Reshaping a nanobody against an EscE family co-chaperone

The surface this nanobody covers is mostly helical, a strip of leucine, isoleucine, valine and alanine side chains bordered by charged residues. It belongs to an EscE/YscE/SsaE family type III secretion system needle protein co-chaperone from Oceanospirillales.

Target sequence: MADNDFVSLSVTEDRLSTDKDGKHKQQLLAQLNQDLDTVRKKRNSGLAPDEFACADALIDAIDDAIKVVELTWHKHHDNKKTH

Starting nanobody: EVQLVESGGGLVQPGGSLRLSCAASGRISDVYLMAWYRQAPGKGRELVAGILRGEITLYADSVKGRFTISRDNAKNTLYLQMNSLRPEDTAVYYCAATLLDPDDPDYVDFERGNYWGQGTLVTVSS

The predicted pose of the binder on its target:
Amino acid sequence: MADNDFVSLSVTEDRLSTDKDGKHKQQLLAQLNQDLDTVRKKRNSGLAPDEFACADALIDAIDDAIKVVELTWHKHHDNKKTH
Amino acid sequence: EVQLVESGGGLVQPGGSLRLSCAASGRISDVYLMAWYRQAPGKGRELVAGILRGEITLYADSVKGRFTISRDNAKNTLYLQMNSLRPEDTAVYYCAATLLDPDDPDYVDFERGNYWGQGTLVTVSS
Repeated sequence: MADNDFVSLSVTEDRLSTDKDGKHKQQLLAQLNQDLDTVRKKRNSGLAPDEFACADALIDAIDDAIKVVELTWHKHHDNKKTH
Repeated sequence: EVQLVESGGGLVQPGGSLRLSCAASGRISDVYLMAWYRQAPGKGRELVAGILRGEITLYADSVKGRFTISRDNAKNTLYLQMNSLRPEDTAVYYCAATLLDPDDPDYVDFERGNYWGQGTLVTVSS
């Protein structure tokens, strides 16, 4: 009944910062790549111009999400260059 | 069927704040993406902020630290809190929603689950 399920800025960063072996990162990337394949197939199926533009916008968002996951994980775990 | 209605746009001075709302009507069960896009005159539409698969929060670099996206699942409403507004934030802001396939919720329902609002104008000027 009372529903305070606001989604905020830091959920992805919190989970990725503690993901030392990269398993959560790999799971997210696998799902995001599946999403991308799904939308690309729909885009290539002969959409009307406005539907094509909507598919492009969604593909751009998924591409950005992939970049966010990769960059965020490396931001928190990229201290492994020491000897 | 889903309708998205944006509100909260207006004229504001640089450094000011606005809160945009996007009310979704109809049945919103499983959401793949809810997002704000914006389009300035003579430019393409760009992602401003989004919540993808309920987990991944996206922000354009130009708004990071100034804008906060949030969602009230009970009201099916998406918010964009915009602080420290700049003239370059002037644009029409659009709410967009993409749903998951109700028959196969691991997959995006692009055919029936892709919705856009009509937009709300934000003008940042002295």

Structures and binding effects alike are computed, not measured, and may be mistaken. Numbering runs sequentially along each chain and follows no antibody scheme.

At the start, binder Tyr32 in CDR1 and Arg53 in CDR2 both engage target Asp35, while CDR3 lies near target Lys42 and Cys54. Every replacement is in the binder, and each mutant is built on and compared with the baseline, the best design so far.

1. What does p.Tyr32Asn + p.Leu52Asn + p.Asn114Ser, one replacement in each CDR, do? The mutant is predicted to bind far worse. In the baseline, binder Tyr32 hydrogen-bonds to target Asp35 and, with binder Leu52, covers target Ile62. The mutant cannot be placed reliably, but asparagines are plausibly too short and polar to cover this greasy patch.

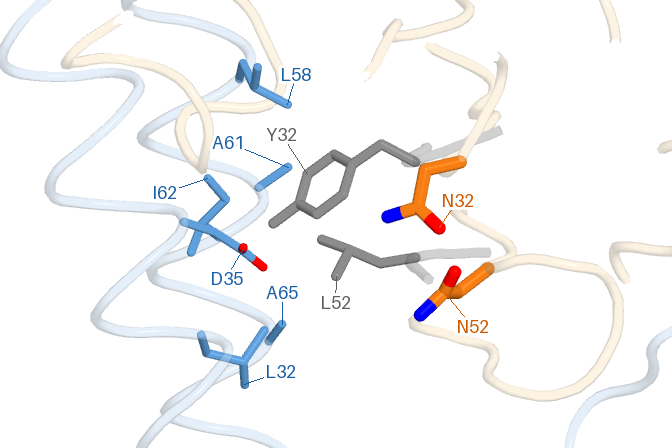
Here p.Tyr32Asn + p.Leu52Asn is laid onto the baseline pose near target Asp35 and Ile62, with old side chains gray, new ones orange and target residues blue. The close-ups each come from a single predicted structure, whose polar contacts are dashed; the text counts only contacts that most of the models share.

2. How does CDR3 take p.Asp101Glu + p.Glu111Ile + p.Arg112Pro? This mutant is predicted to bind better and becomes the baseline. None of the old residues holds a lasting contact. In a shifted pose, Ile111 meets target Leu47 and Glu51, and Pro112 meets target Lys42, although binder Phe110 leaves target Ala55. Glu101 stays free. Trading idle charges for nonpolar contact may explain the gain.

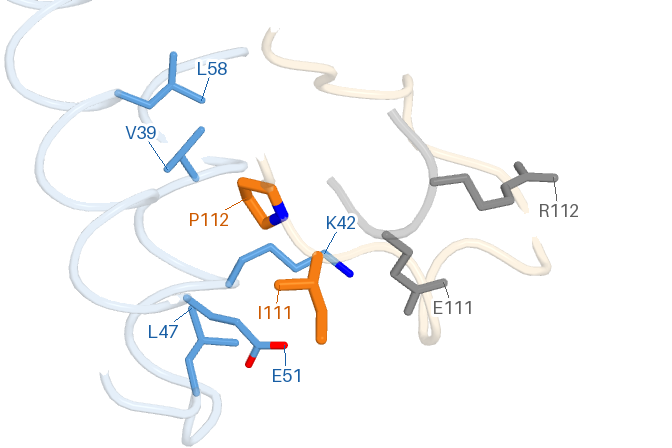
The old binder is laid onto the new pose to show p.Glu111Ile + p.Arg112Pro near target Lys42, Leu47 and Glu51.

3. What follows from p.Leu52Trp + p.Glu55Gln + p.Thr57Leu, all in CDR2? Predicted binding is far worse. Baseline Leu52 nestles against target Ala61, Ile62 and Ala65, and binder Glu55 forms a salt bridge with target Arg15. No dependable pose emerges for the mutant. Tryptophan may be too bulky, and glutamine lacks the charge for that bridge.

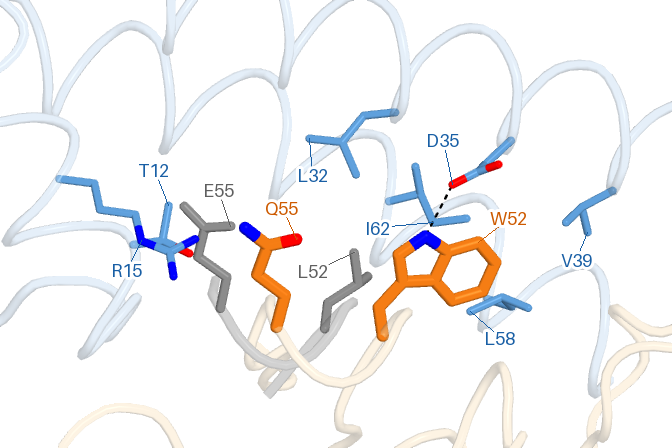
Target Arg15, Leu32 and Ile62 are drawn around p.Leu52Trp + p.Glu55Gln.

4. Suppose the three CDRs receive p.Tyr32Leu + p.Thr57Ile + p.Phe110Leu? The result is predicted to bind worse. Leu32 still touches target Asp35 and Leu58, but has no hydroxyl for the hydrogen bond and misses target Ile62. The pose moves, and position 110 loses its backbone hydrogen bond to target Lys42. A new contact between Ile57 and target Ser10 apparently does not compensate.

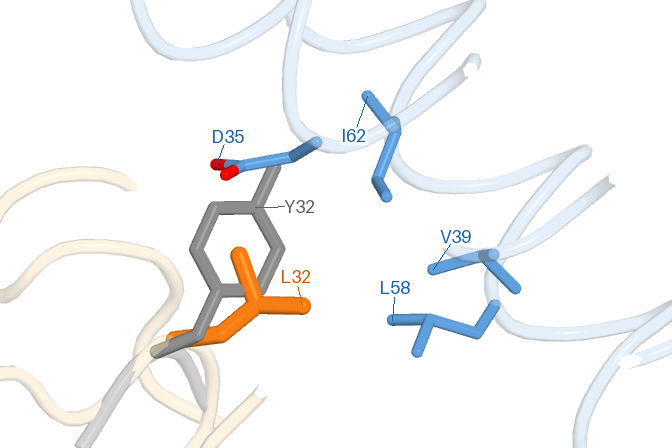
With the old binder laid onto the new pose, p.Tyr32Leu appears beside target Asp35, Leu58 and Ile62.

5. Where does p.Arg53Thr + p.Glu55Asp + p.Leu58Asn in CDR2 lead? It gives a mutant predicted to bind worse. As the pose shifts, Thr53 offers target Asp35 a hydrogen bond in place of a salt bridge, and Asp55 loses hold of target Thr12 and Arg15. Binder Leu58 spans target Ala61, Asp64 and Ala65, whereas asparagine keeps only the first. Any of these losses could matter.

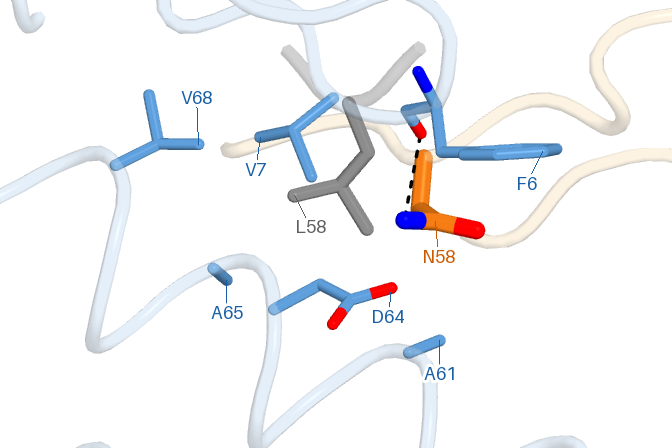
The replacement p.Leu58Asn is shown with target Ala61, Asp64 and Ala65.

6. What about p.Ile56Leu + p.Thr57Leu + p.Leu58Met, adjacent in CDR2? The mutant is predicted to bind far worse. Position 56 gives up target Ala65 and Val68, position 58 gives up target Ala61 and Asp64, and position 57 remains marginal. Binder Leu52 also slips off both alanines. All the new residues are hydrophobic, which suggests that this helix selects for shape too.

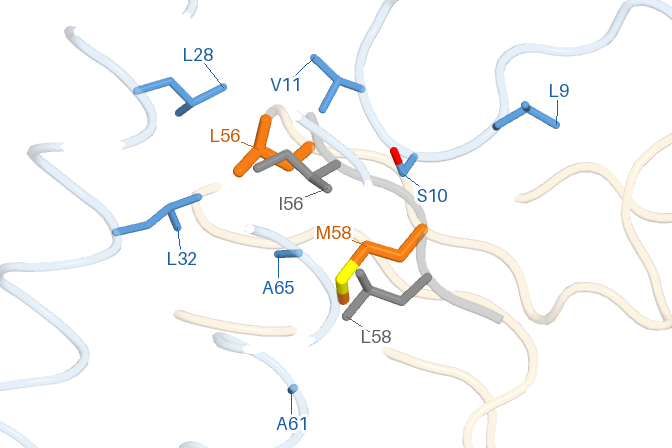
Target Leu32, Ala61 and Ala65 accompany p.Ile56Leu + p.Leu58Met.

7. How does p.Leu33Trp + p.Leu52Arg + p.Gly113Phe, spread over the CDRs, fare? It is predicted to bind far worse. Trp33 hydrogen-bonds to target Asp35, Arg52 forms a salt bridge with it, and Phe113 reaches target Leu58. But the pose shifts, position 52 leaves its hydrophobic seat, and binder Tyr32 loses target Leu58 and Ile62. The new polar bonds seem a poor exchange for that packing.

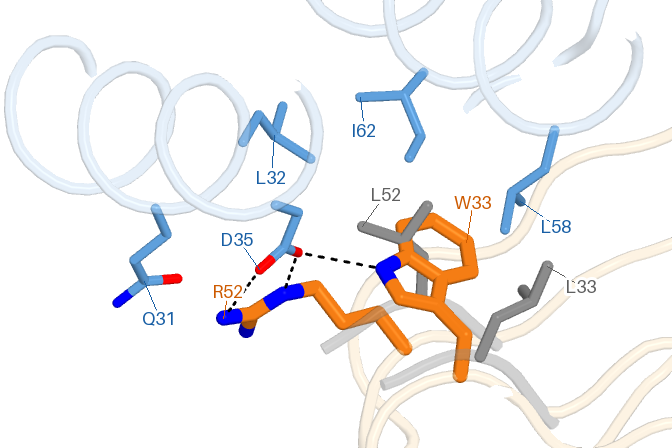
The old binder is overlaid on the new pose for p.Leu33Trp + p.Leu52Arg, near target Gln31, Asp35 and Ile62.

8. What comes of p.Leu52Thr + p.Tyr59Ser + p.Val108Ile, in CDR2 and CDR3? Binding is predicted to be far worse. The mutant has no trustworthy pose to inspect. In the baseline, binder Tyr59 and Val108 make little or no contact, so suspicion falls on Thr52, which would bring a hydroxyl to the nonpolar patch around target Ile62.

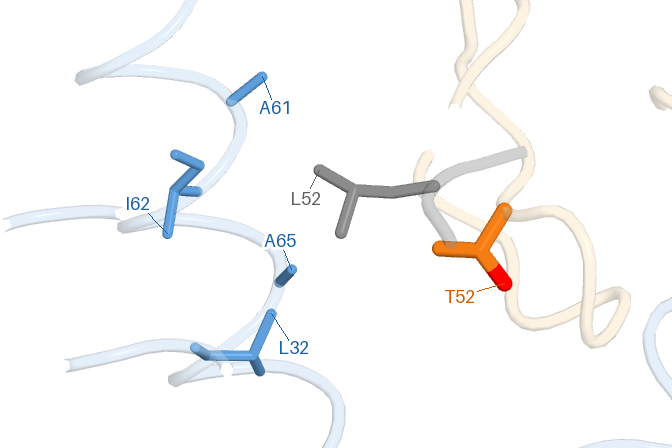
Laid onto the baseline pose, p.Leu52Thr faces target Ala61, Ile62 and Ala65.

9. And p.Leu33Trp + p.Leu58Gly + p.Asn114Gln, one in each CDR? This mutant is predicted to bind far worse, and its placement is uncertain. Glycine removes the side chain that lies across target Ala61, Asp64 and Ala65, and may loosen the backbone. The larger residues at binder positions 33 and 114 could share the blame.

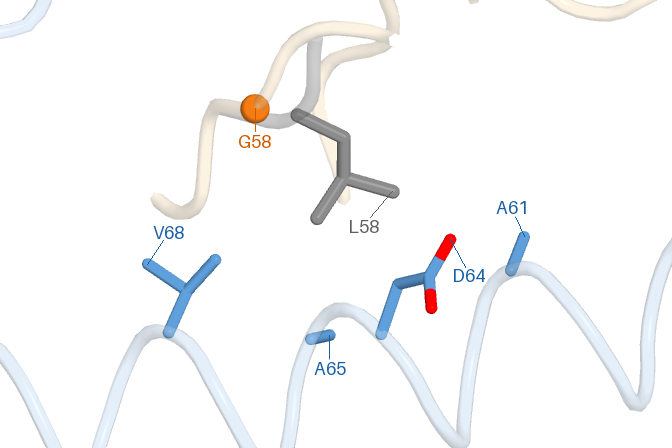
Laid onto the baseline pose, p.Leu58Gly sits by target Ala61, Asp64 and Ala65.

10. What happens with p.Leu52Val + p.Tyr107Ser + p.Ile111Ser, in CDR2 and CDR3? The mutant is predicted to bind about as well, and the baseline stays. Of leucine's partners, Val52 keeps only target Ala65. Both serines make little or no contact, while binder Arg53 gains target Leu32. Valine resembles threonine in shape, so its tolerance hints that position 52 needs to stay nonpolar.

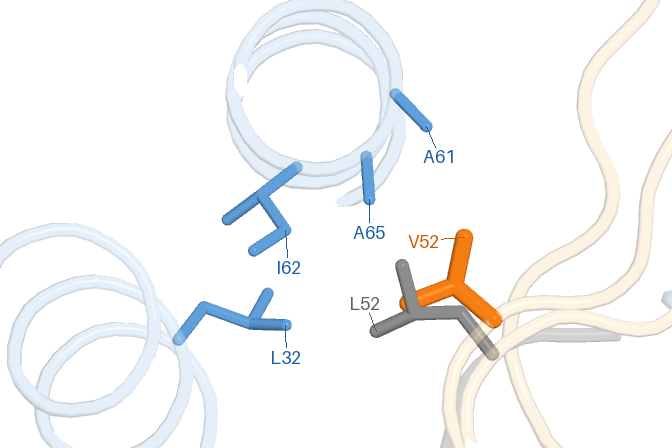
The replacement p.Leu52Val is seen among target Leu32, Ala61, Ile62 and Ala65.

11. How do the same loops respond to p.Leu52Trp + p.Arg53Leu + p.Asp103Gln? The prediction is for far worse binding. No reliable complex results, so the explanation rests on the baseline, where binder Asp103 only grazes target Thr38. Leucine cannot reproduce the salt bridge from Arg53 to target Asp35, and tryptophan may again overfill position 52.

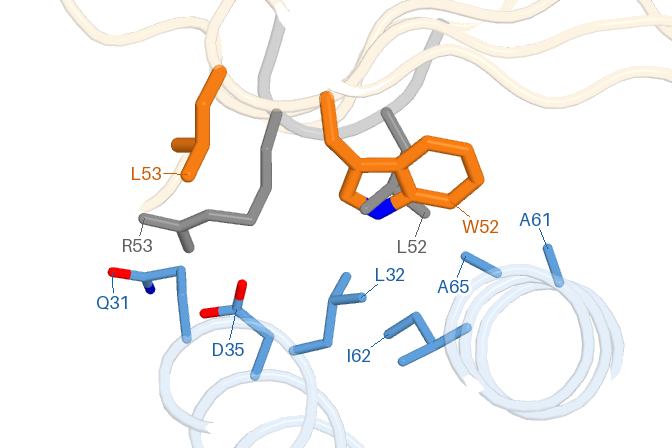
Target Gln31, Asp35 and Ile62 are shown with p.Leu52Trp + p.Arg53Leu.

12. What should we expect of p.Leu52Val + p.Gly113Thr, in CDR2 and CDR3? The pair is predicted to bind better and is carried forward. Val52 again keeps just target Ala65, and Thr113, like glycine, only brushes target Cys54. Elsewhere, binder Asp103 and Asp109 gain salt bridges to target Lys42, which binder Ile111 now touches too. Threonine may steady CDR3, though neither replacement is tested alone.

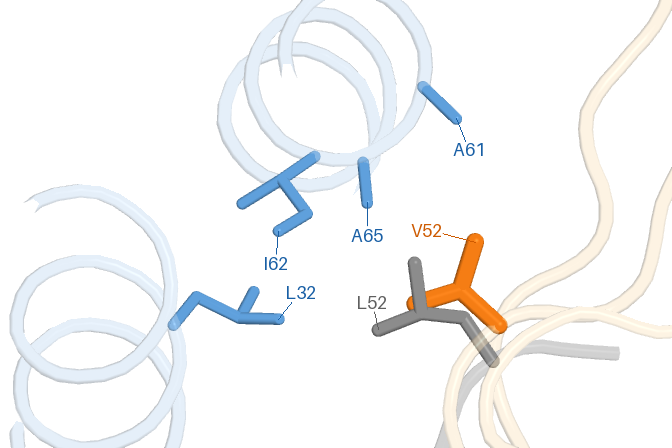
This view places p.Leu52Val against target Ala61, Ile62 and Ala65.

13. Now what of p.Val52Trp + p.Asp109Tyr + p.Thr113Val, in those same loops? The mutant is predicted to bind far worse. Its pose is unresolved, but tyrosine lacks the charge that pairs Asp109 with target Lys42. Tryptophan could also crowd the spot where valine meets target Ala65.

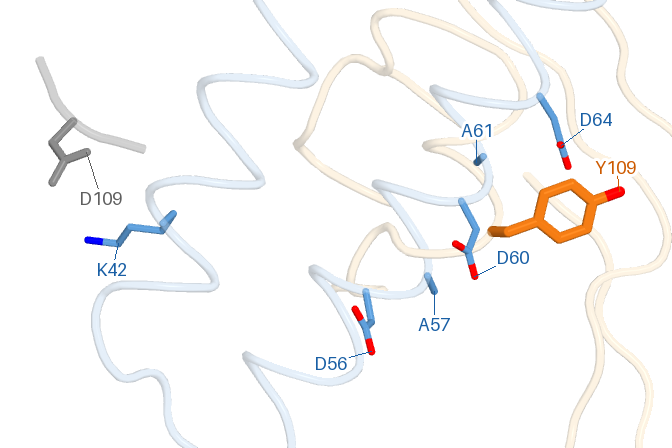
Laid onto the baseline pose, p.Asp109Tyr is drawn with target Lys42, Asp56 and Asp60.

14. What does p.Thr98Ile + p.Asp103Ser + p.Asn114Gly do within CDR3? It is predicted to bind better, and all three replacements join the baseline. Ile98 keeps threonine's contact with target Leu58 and adds target Cys54, from which Gly114 largely withdraws. Ser103 gives up the salt bridge to target Lys42, but binder Phe110 gains a backbone hydrogen bond there, and binder Pro112 moves from target Leu58 to Lys42 and Leu47. A closer nonpolar fit may outweigh the lost bridge.

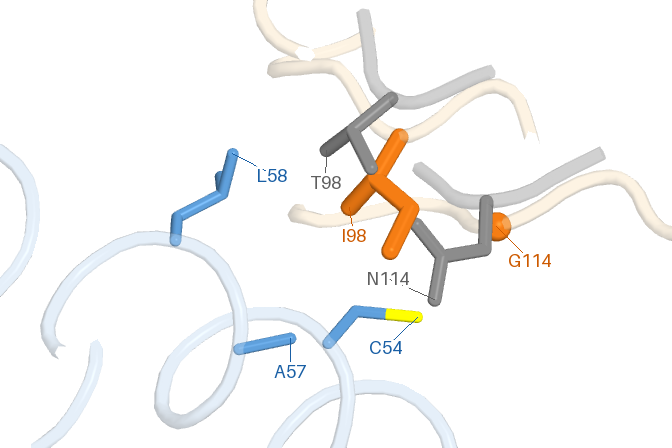
Target Cys54, Ala57 and Leu58 appear beside p.Thr98Ile + p.Asn114Gly.

15. How does CDR2 take p.Ile56Val + p.Leu58Phe? This mutant is predicted to bind worse. The smaller Val56 trades target Leu32 for Leu28, and Phe58 loses target Ala65. Although binder Glu55 gains a salt bridge to target Arg15, the original pair seems to fit the helices more closely.

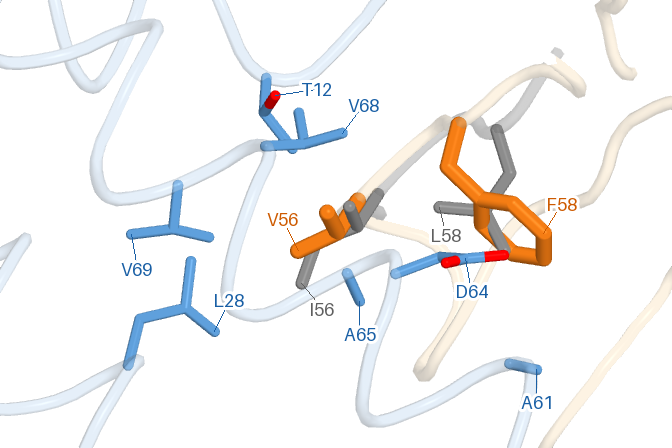
The pair p.Ile56Val + p.Leu58Phe is shown near target Leu28, Asp64 and Ala65.

16. Suppose CDR2 and CDR3 receive p.Thr57Ala + p.Ile111Ser + p.Pro112Asn? Predicted binding gets worse. Baseline Pro112 rests against target Lys42, Leu47, Cys54 and Ala55, and asparagine holds none of them. Ser111 makes a backbone hydrogen bond with target Glu51, but the pose shifts and binder Asp109 loses its salt bridge. Since serine at 111 was tolerated earlier and position 57 is peripheral, losing proline is the likeliest cause.

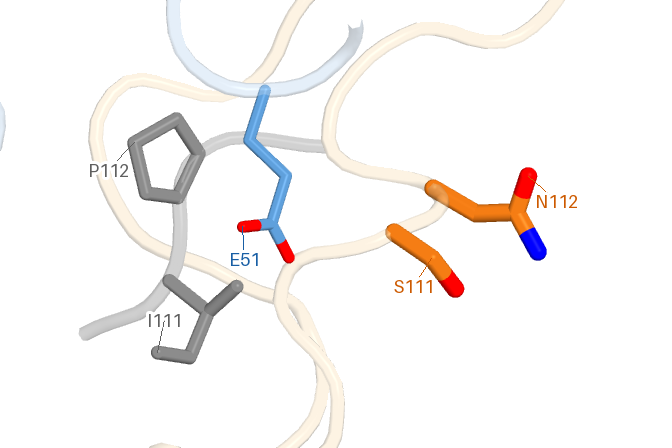
The old binder is laid onto the new pose to show p.Ile111Ser + p.Pro112Asn with target Glu51.

17. Where does p.Tyr32Val + p.Thr57Leu + p.Pro112Tyr, one in each CDR, take the design? It is predicted to bind far worse. Val32 loses target Asp35 and Ile62. In a shifted pose, Tyr112 lies on target Thr38, Val39 and Leu58, away from proline's niche, and binder Ile111 leaves target Glu51. Disturbing two anchors at once may explain the size of the drop.

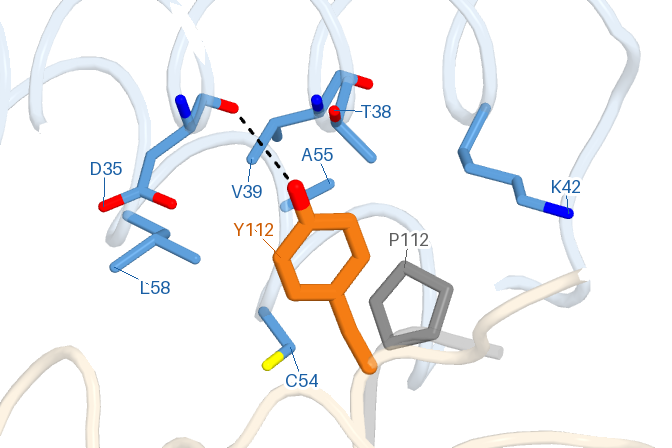
The replacement p.Pro112Tyr appears with target Thr38, Val39 and Leu58.

18. What comes of p.Thr57Arg + p.Pro112Ile, in CDR2 and CDR3? Predicted binding is essentially unchanged, so the baseline stands. Arg57, like threonine, only skims the target. Ile112 retains target Lys42, Cys54 and Ala55 and exchanges target Leu47 for Leu58. Despite some contacts lost elsewhere, another compact hydrophobic residue appears able to stand in for proline.

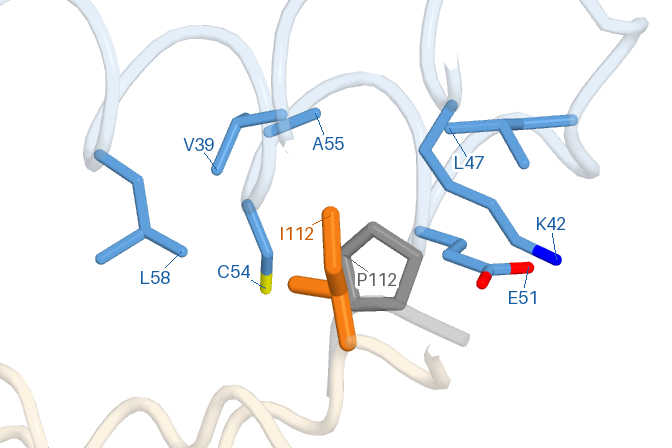
Target Lys42, Cys54, Ala55 and Leu58 surround p.Pro112Ile.

19. How does p.Leu33Phe + p.Arg53Asn + p.Pro112Tyr, across the CDRs, turn out? The mutant is predicted to bind far worse. Phe33 touches target Ala61 just as leucine does, but Asn53 loses the salt bridge to target Asp35. Tyr112 keeps target Lys42 while leaving target Leu47, Cys54 and Ala55. Both the missing charge and the oversized ring at 112 probably contribute.

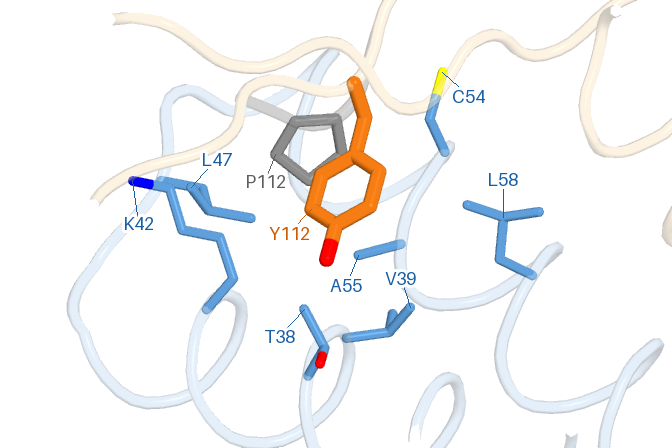
Here p.Pro112Tyr is drawn with target Val39, Lys42 and Leu58.

The best design overall is mutant 14, which is predicted to bind far better than the start and has a confidently modelled interface. It carries p.Leu52Val + p.Thr98Ile + p.Asp101Glu + p.Asp103Ser + p.Glu111Ile + p.Arg112Pro + p.Gly113Thr + p.Asn114Gly.

Final nanobody: EVQLVESGGGLVQPGGSLRLSCAASGRISDVYLMAWYRQAPGKGRELVAGIVRGEITLYADSVKGRFTISRDNAKNTLYLQMNSLRPEDTAVYYCAAILLEPSDPDYVDFIPTGYWGQGTLVTVSS

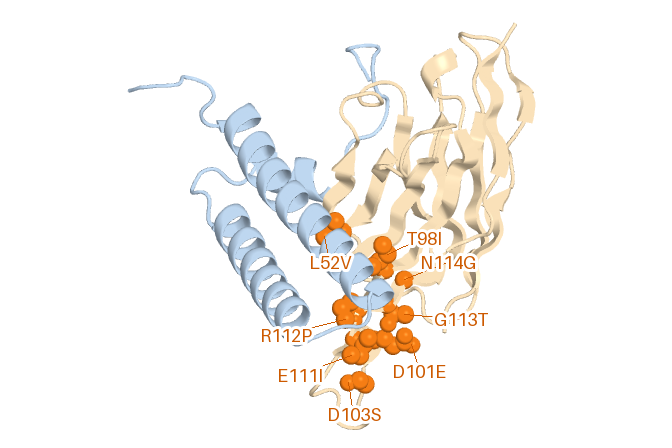
The whole final complex shows the target in pale blue and the binder in pale orange, with side chains that differ from the start as orange spheres.

So what does this target want from a binder? Because the replacements come in groups, each preference is an inference. Around target Asp35, the predictions favor binder Tyr32, which combines a hydrogen bond with aromatic packing, and a positively charged Arg53. Along the target helix from Ala61 to Val69, they favor aliphatic binder residues of particular shapes: valine or leucine at 52, isoleucine at 56 and leucine at 58.

In CDR3, they favor isoleucine at 98 against target Cys54 and Leu58, and proline or isoleucine at 112 between target Lys42 and Ala55. Binder Asp109 and the backbone of Phe110 hold that same lysine.

The predictions argue against bulky or polar residues at binder position 52, tyrosine or asparagine at 112, smaller side chains at 32 and 53, and even hydrophobic swaps at 56 and 58. They favor covering the nonpolar strip closely while keeping the polar bonds at its edge.